User: What is the target, and how does the starting nanobody sit on it?
Target, an archaeal DUF5611 family protein: MKFDIKRGHGSSLEGDGLRKLMQDILGPVKEKDDGTLVTSFGATTQFEVKMLSKTVLSVVSESDKKASPEAMGESSKKYNKFMEAATGFNSKERTKRLKKKAKDGKL
Starting nanobody: EVQLVESGGGLVQAGGSLGLSCSASGLPFSYSDMGWYRQAPGKQREFVARILSSGRTYYADTVKGRFTISRDNAKNTVYLQMNSLKPEDTAVYYCSSNFEMFNFYWGQGTLVTVSS

Co-folded model of the target and the binder:
Amino acid sequence: MKFDIKRGHGSSLEGDGLRKLMQDILGPVKEKDDGTLVTSFGATTQFEVKMLSKTVLSVVSESDKKASPEAMGESSKKYNKFMEAATGFNSKERTKRLKKKAKDGKL
Amino acid sequence: EVQLVESGGGLVQAGGSLGLSCSASGLPFSYSDMGWYRQAPGKQREFVARILSSGRTYYADTVKGRFTISRDNAKNTVYLQMNSLKPEDTAVYYCSSNFEMFNFYWGQGTLVTVSS
Repeated sequence: MKFDIKRGHGSSLEGDGLRKLMQDILGPVKEKDDGTLVTSFGATTQFEVKMLSKTVLSVVSESDKKASPEAMGESSKKYNKFMEAATGFNSKERTKRLKKKAKDGKL
Repeated sequence: EVQLVESGGGLVQAGGSLGLSCSASGLPFSYSDMGWYRQAPGKQREFVARILSSGRTYYADTVKGRFTISRDNAKNTVYLQMNSLKPEDTAVYYCSSNFEMFNFYWGQGTLVTVSS
């Protein structure tokens, strides 16, 4: 899924910025050959992140579909903290942006 | 604002059946994964069933074969059909939804009581 990065915010992710942010909030990070960063946390079994541009973040994840509410709660907290720090948008604003894209047929 | 409203809870005898529904608003329902969880008195909330936006379903082992999750995207509604109910199925049942991966929303819950 592709997420907007707030204008002017993307420079903080350049270089090692995204990797450090993932390590600080989510946990140990591996890097794939194409530069995609990978981690896991809570119910999230694989969490893949790549900065596609200064304004677009790509996020792909796999999860335990039968996860306990506790594991889901950990994933939710870490995910929302990371996404706000990475994109500059809180969960309410990200939901609004994605709802508009869905309404406009752009998902 | 996202809202999930459960209905259909009540008192039922063991061996009976009950249908729950959850009406969702404030999210693009056809792109959302929907689920049911339950919490028995004095216990932690536990997974019951999930239906993905694709229609693929997952069940807790304790309910598999007895419960059926389904969705109606035209009505923004997810359903839980509960058959062959047991006293241990007594719980508050919560609807859940996620549109953005781990950005989950919860309903207020509906009480199901199964008497022996």

Expert: All structures and binding outcomes here are computed, not measured. Numbering runs sequentially along each chain rather than by an antibody scheme.

The binder's CDR3 lies across the target's helices and neighboring strands, touching Met72, Tyr79 and Leu98 among others. CDR1 meets target Lys99, Ala102 and Leu107. CDR2 holds a target loop at Lys65 and Lys66, while the framework's Tyr37 and Arg45 rest against target Pro69. This design is the first incumbent, the one a mutant has to beat.

User: What does Pro28→Asp do in CDR1, where the proline rests against target Lys99 and Ala102?

Expert: It is predicted to impair binding. Aspartate only grazes those residues. A nearby lysine might seem to invite an acid, but the proline's nonpolar ring and its restraint on the loop probably matter more.

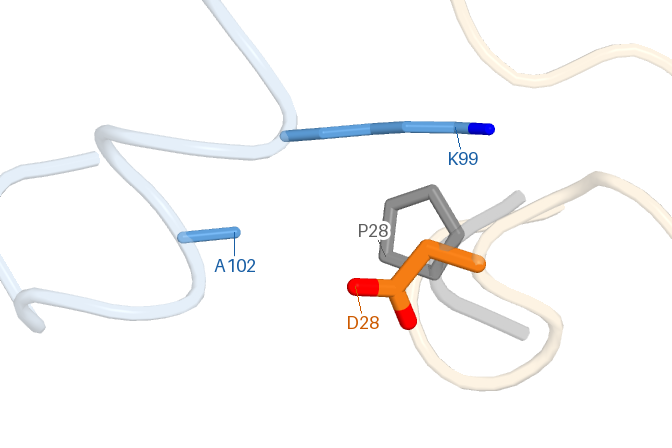
Pro28→Asp beside target Lys99 and Ala102, with the old side chain gray, the new one orange and target residues blue. Dashes in these pictures mark polar contacts in a single prediction; only those that persist from model to model count as bonds in the text.

User: Phe104 in CDR3 touches target Met72. What about Phe104→Tyr?

Expert: The calculation favors it, and this mutant becomes the incumbent. Tyrosine keeps the Met72 contact, binder Trp106 joins it there, and binder Phe102 gains target Phe47 and Ser61. The hydroxyl shows no hydrogen bond of its own, so the benefit may come from how the loop settles.

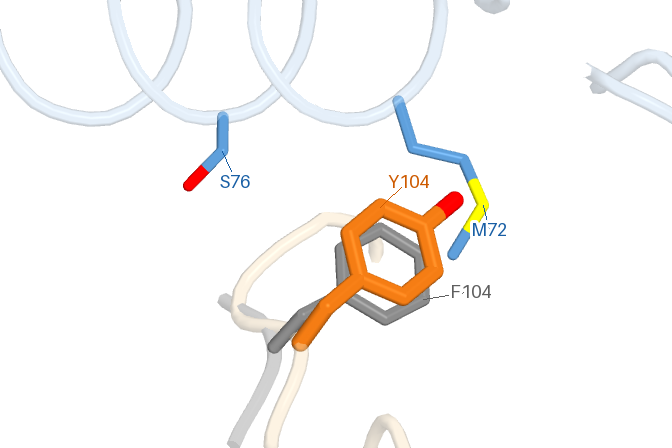
Phe104→Tyr with target Met72 and Ser76.

User: And Tyr31→Phe? That CDR1 ring lies against target Ala102 and Leu107.

Expert: Predicted binding is essentially unchanged, so Tyr31 stays. Phenylalanine makes the same contacts, suggesting that this nonpolar patch uses the ring and has little need for the hydroxyl.

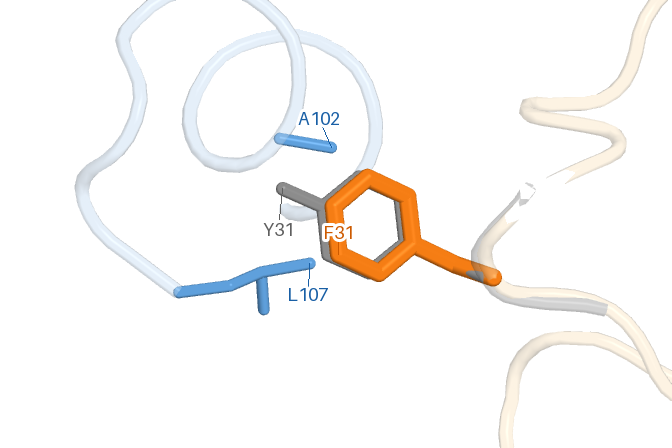
Tyr31→Phe with target Ala102 and Leu107.

User: How does Tyr104→Lys fare, replacing the ring on target Met72?

Expert: It is computed to be strongly unfavorable. The model no longer places the binder reliably, so there are no contacts to interpret. A flexible, charged chain is presumably a poor substitute for a ring against methionine.

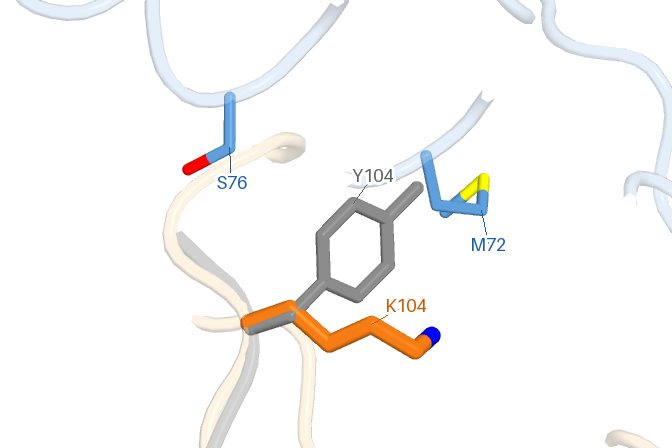
Tyr104→Lys with target Met72 and Ser76.

User: Tyr59 in CDR2 hydrogen-bonds through its backbone to target Lys66. What happens with Tyr59→Asp?

Expert: The calculation is indifferent, and the incumbent stands. Aspartate keeps that bond, as expected for a contact that does not use the side chain.

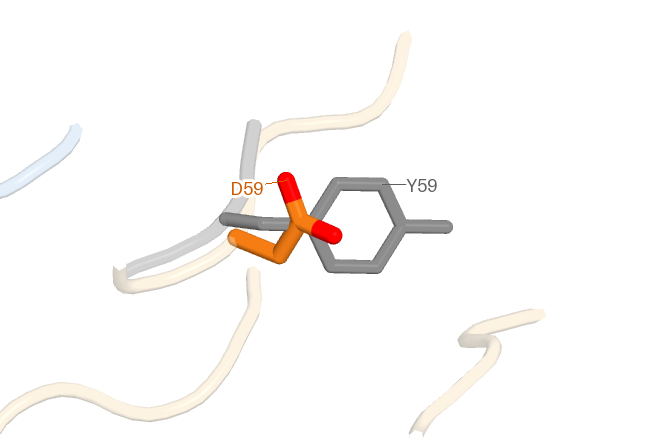
Tyr59→Asp, with no target residue near enough to be drawn.

User: Take Asn98→Asp, Phe99→Leu and Met101→Glu together in CDR3. Asn98 has no stable contact, Phe99 touches target Leu98 and Leu107, and Met101 touches target Val59 and Tyr79.

Expert: The set is predicted to impair binding severely. Asp98 still has no partner, Leu99 reaches only target Leu98, and Glu101 trades nonpolar contacts for a hydrogen bond to target Ser61. Binder Tyr37 also loses a hydrogen bond to the backbone of target Ala67. Two more acids near the binder's Glu100 may be costly, but no single mutation can be blamed.

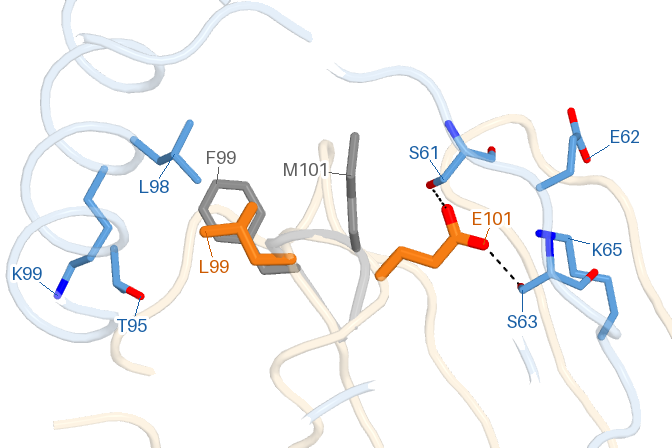
Met101→Glu and Phe99→Leu with target residues including Ser61, Ser63 and Leu98.

User: What about Pro28→Tyr, putting a larger ring by target Lys99 and Ala102?

Expert: It is disfavored by the calculation. Tyrosine keeps Ala102 but loses Lys99, and binder Glu100 no longer nestles against target Arg94. As with aspartate, the loss of proline's compact, rigid shape is a plausible cause.

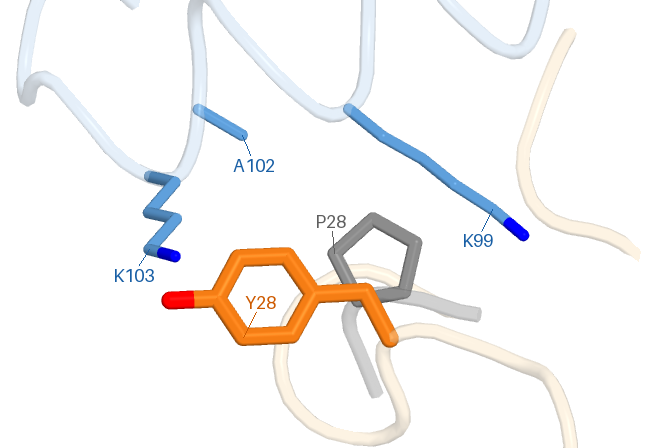
Pro28→Tyr with target Lys99, Ala102 and Lys103.

User: Consider Pro28→Lys, Arg50→Ile and Phe99→Gln. Pro28 meets target Lys99 and Ala102, and Phe99 meets target Leu98 and Leu107. Arg50, in CDR2, lies along target Lys65 and hydrogen-bonds to its backbone.

Expert: This combination is computed to be highly unfavorable, and no dependable binding arrangement emerges. All three CDRs are altered at once, so their shares of the damage cannot be separated.

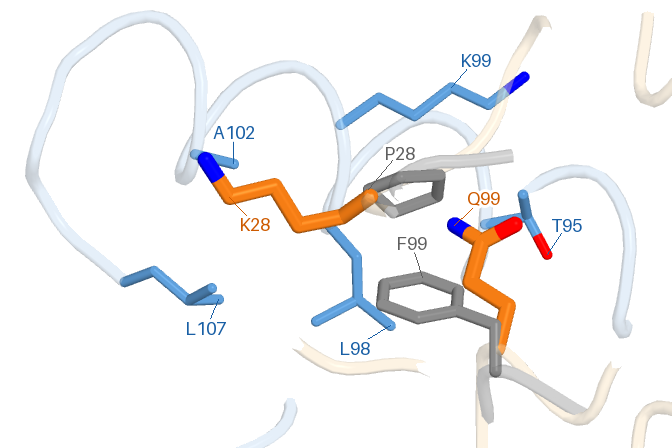
Phe99→Gln and Pro28→Lys with target residues including Leu98, Lys99, Ala102 and Leu107.

User: What does Phe99→Tyr do to the ring touching target Leu98 and Leu107?

Expert: It is predicted to impair binding. Tyrosine retains only Leu98, while binder Pro28 loses target Ala102 and binder Met101 loses target Tyr79. The added hydroxyl may make the ring too long for this spot, shifting its neighbors.

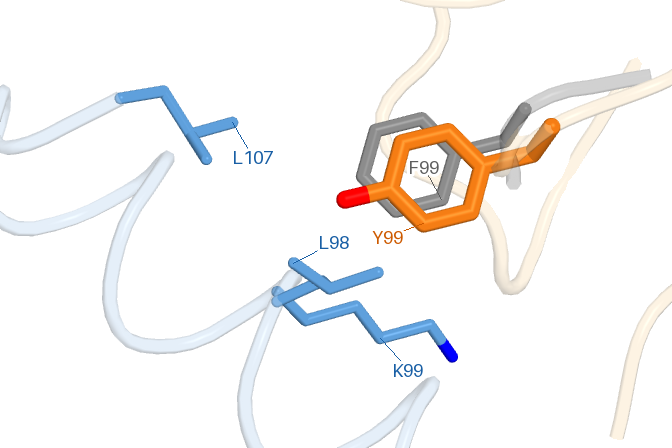
Phe99→Tyr with target Leu98, Lys99 and Leu107.

User: And Arg50→Phe, at the residue bonded to the backbone of target Lys65?

Expert: The calculation strongly disfavors it. Phenylalanine touches Lys65 but cannot make the hydrogen bond. Binder Tyr37 loses its bond to target Ala67, and both it and binder Arg45 leave target Pro69. A new salt bridge from binder Asp61 to target Lys66 does not compensate. Arginine seems to help seat the adjoining framework.

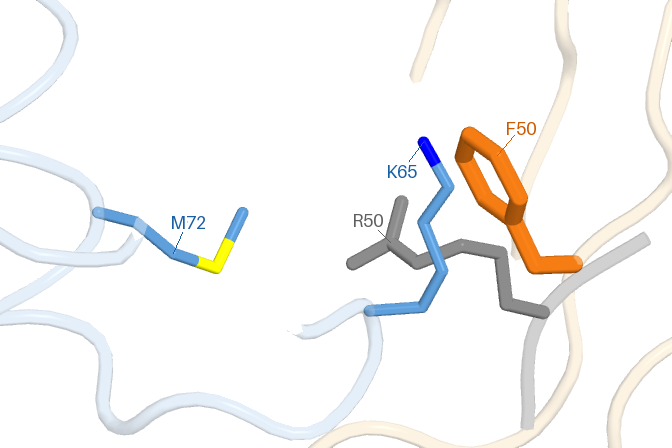
Arg50→Phe with target Lys65 and Met72.

User: Met101 lies against target Val59 and Tyr79. How does Met101→Ser compare?

Expert: It is computed to be about neutral and is not carried forward. Serine hydrogen-bonds to target Ser61 instead, while binder Phe99 swaps target Leu107 for Thr95. Methionine's bulk appears dispensable beside this strand.

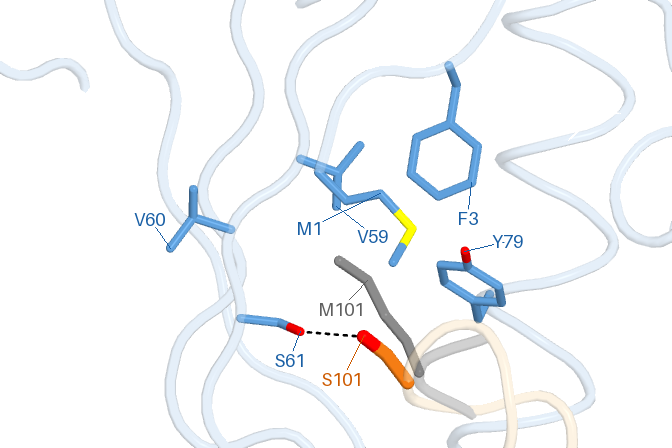
Met101→Ser with target residues including Val59, Ser61 and Tyr79.

User: What about Arg50→Leu, an aliphatic replacement for the arginine holding target Lys65?

Expert: It is predicted to impair binding, though less than phenylalanine. Leucine touches Lys65 without the hydrogen bond. Again binder Asp61 pairs with target Lys66, and binder Tyr37 loses target Ala67. Nonpolar contact alone seems insufficient here.

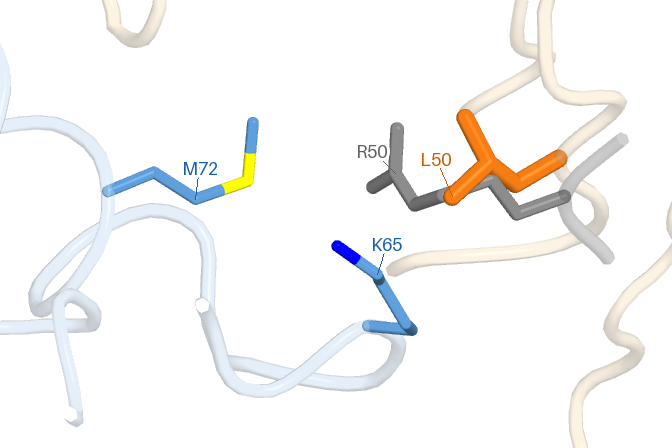
Arg50→Leu with target Lys65 and Met72.

User: How about Arg50→His, Tyr58→Trp and Phe99→Leu? Arg50 and Tyr58 both touch target Lys65, and Phe99 touches target Leu98 and Leu107.

Expert: The trio is computed to be unfavorable. His50 hydrogen-bonds to Lys65, though no longer to its backbone, Trp58 keeps its contact, and Leu99 reaches only target Leu98. Binder Tyr37 loses target Ala67, Pro69 and Met72. That resembles the other Arg50 replacements, but this mutant does not isolate the cause.

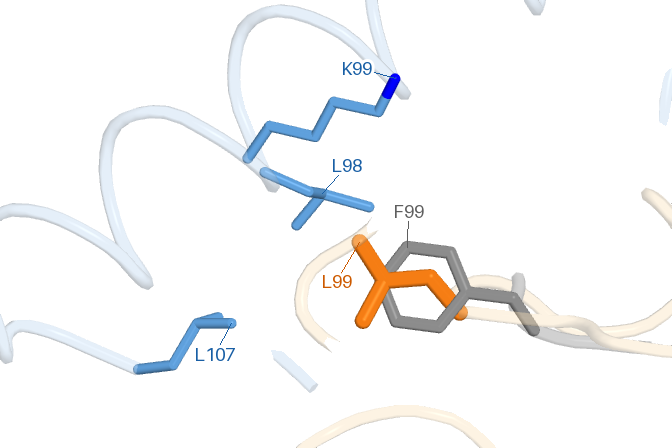
Phe99→Leu with target Leu98, Lys99 and Leu107.

User: What of Phe99→Leu, Phe102→Gly and Asn103→Gln in CDR3? Phe99 meets the two target leucines, and Asn103 hydrogen-bonds to target Asn80 in the incumbent. Phe102 touches target Thr44, Phe47, Ser61, Ser63, Ser75 and Tyr79, with a backbone bond to Ser76.

Expert: Together they are predicted to improve binding, giving a new incumbent. Yet Leu99 has no persistent contact, Gly102 only brushes target Ser76 and Tyr79, and Gln103 skims target Ser91. These contacts do not explain the gain. Glycine may let the loop reshape, but the credit belongs to the set.

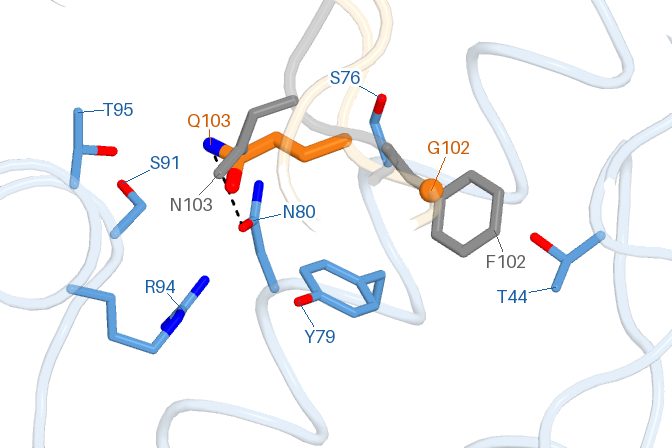
Phe102→Gly and Asn103→Gln with target residues including Ser76, Tyr79, Asn80 and Ser91.

User: In this incumbent, what does Tyr104→Phe do to the ring on target Met72?

Expert: The reversal is disfavored by the calculation. Phenylalanine touches target Ala43, Met72 and Ser75 and bonds through its backbone to Ser76, so lost packing is no explanation. Tyrosine wins in both backgrounds, which suggests that its hydroxyl suits the serine-rich surroundings.

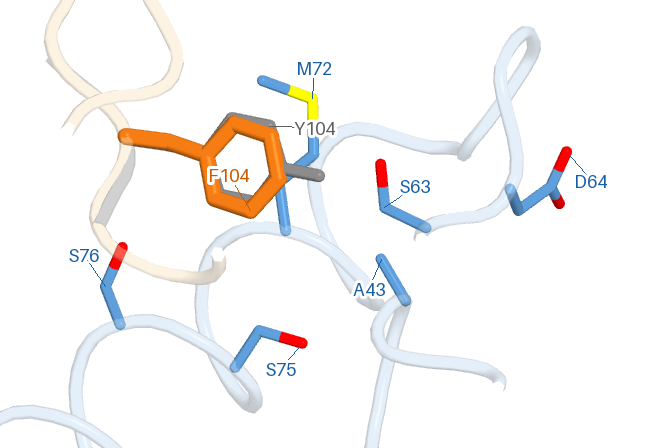
Tyr104→Phe with target residues including Ala43, Ser63, Met72 and Ser76.

User: Leu99 has no lasting hold on the target. What happens with Leu99→Gln?

Expert: Predicted binding stays about level, and leucine remains. Glutamine touches and hydrogen-bonds to target Thr95, but that bond may only repay the cost of taking the amide out of water.

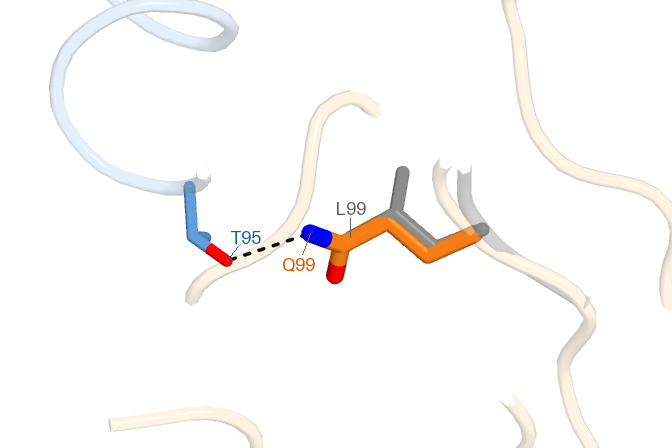
Leu99→Gln with target Thr95.

User: Met101 now only grazes target Thr44 and Ser61. What about Met101→Gly?

Expert: It is computed to be favorable and becomes the incumbent. The glycine backbone hydrogen-bonds to target Ser61, although binder Glu100 loses its bond to target Tyr79. Shedding an underused side chain probably lets the loop approach the strand. Serine was neutral here, but in the loop that still carried Phe102.

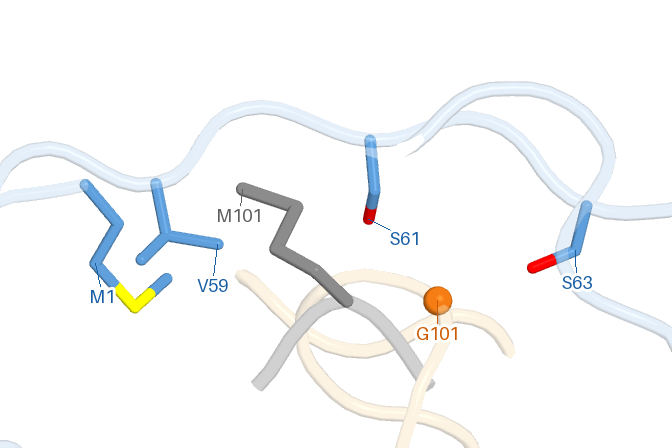
Met101→Gly with target Met1, Val59, Ser61 and Ser63.

User: And Tyr104→Leu? The tyrosine now touches target Ala43, Met72 and Ser75, hydrogen-bonds to Ser63, and bonds through its backbone to Ser76.

Expert: It is predicted to impair binding sharply. Leucine keeps only Met72 and the Ser76 bond, and binder Trp106 loses target Met72. Being nonpolar is apparently not enough without the ring's breadth and the hydroxyl's reach.

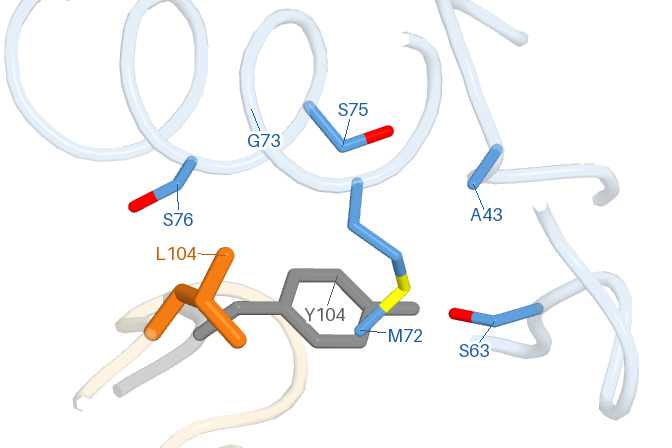
Tyr104→Leu with target residues including Ala43, Ser63, Met72 and Ser75.

User: Which design comes out best overall?

Expert: The one carrying Phe99→Leu, Met101→Gly, Phe102→Gly, Asn103→Gln and Phe104→Tyr, all in CDR3. It is predicted to bind far better than the start, with a confidently modelled interface.
Its sequence: EVQLVESGGGLVQAGGSLGLSCSASGLPFSYSDMGWYRQAPGKQREFVARILSSGRTYYADTVKGRFTISRDNAKNTVYLQMNSLKPEDTAVYYCSSNLEGGQYYWGQGTLVTVSS

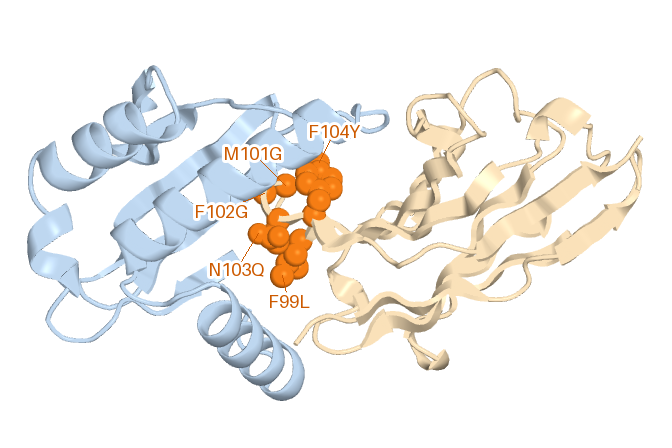
The whole final complex, with the target pale blue, the binder pale orange and side chains that differ from the start as orange spheres.

User: So what does this target want from a binder?

Expert: The predictions favor tyrosine at binder position 104, with its ring on target Met72 and a hydrogen bond to Ser63. They favor arginine at 50, holding the backbone of target Lys65 while the binder's Tyr37 and Arg45 meet target Pro69. Proline is preferred at 28, and either tyrosine or phenylalanine serves at 31.

In CDR3 they favor a slim loop whose Gly101 and Gly102 make backbone bonds to target Ser61 and Ser76, with Gln103 reaching target Tyr79 and Asn80. The evidence for 102 and 103 comes only from a combined change. Position 99 accepts leucine or glutamine in the Gly102 loop, and 59 tolerates aspartate because its contact uses the backbone.

The calculations argue against lysine or leucine at 104, nonpolar replacements for Arg50, aspartate or tyrosine at 28, tyrosine at 99 in the bulkier loop and, more tentatively, added acids in CDR3.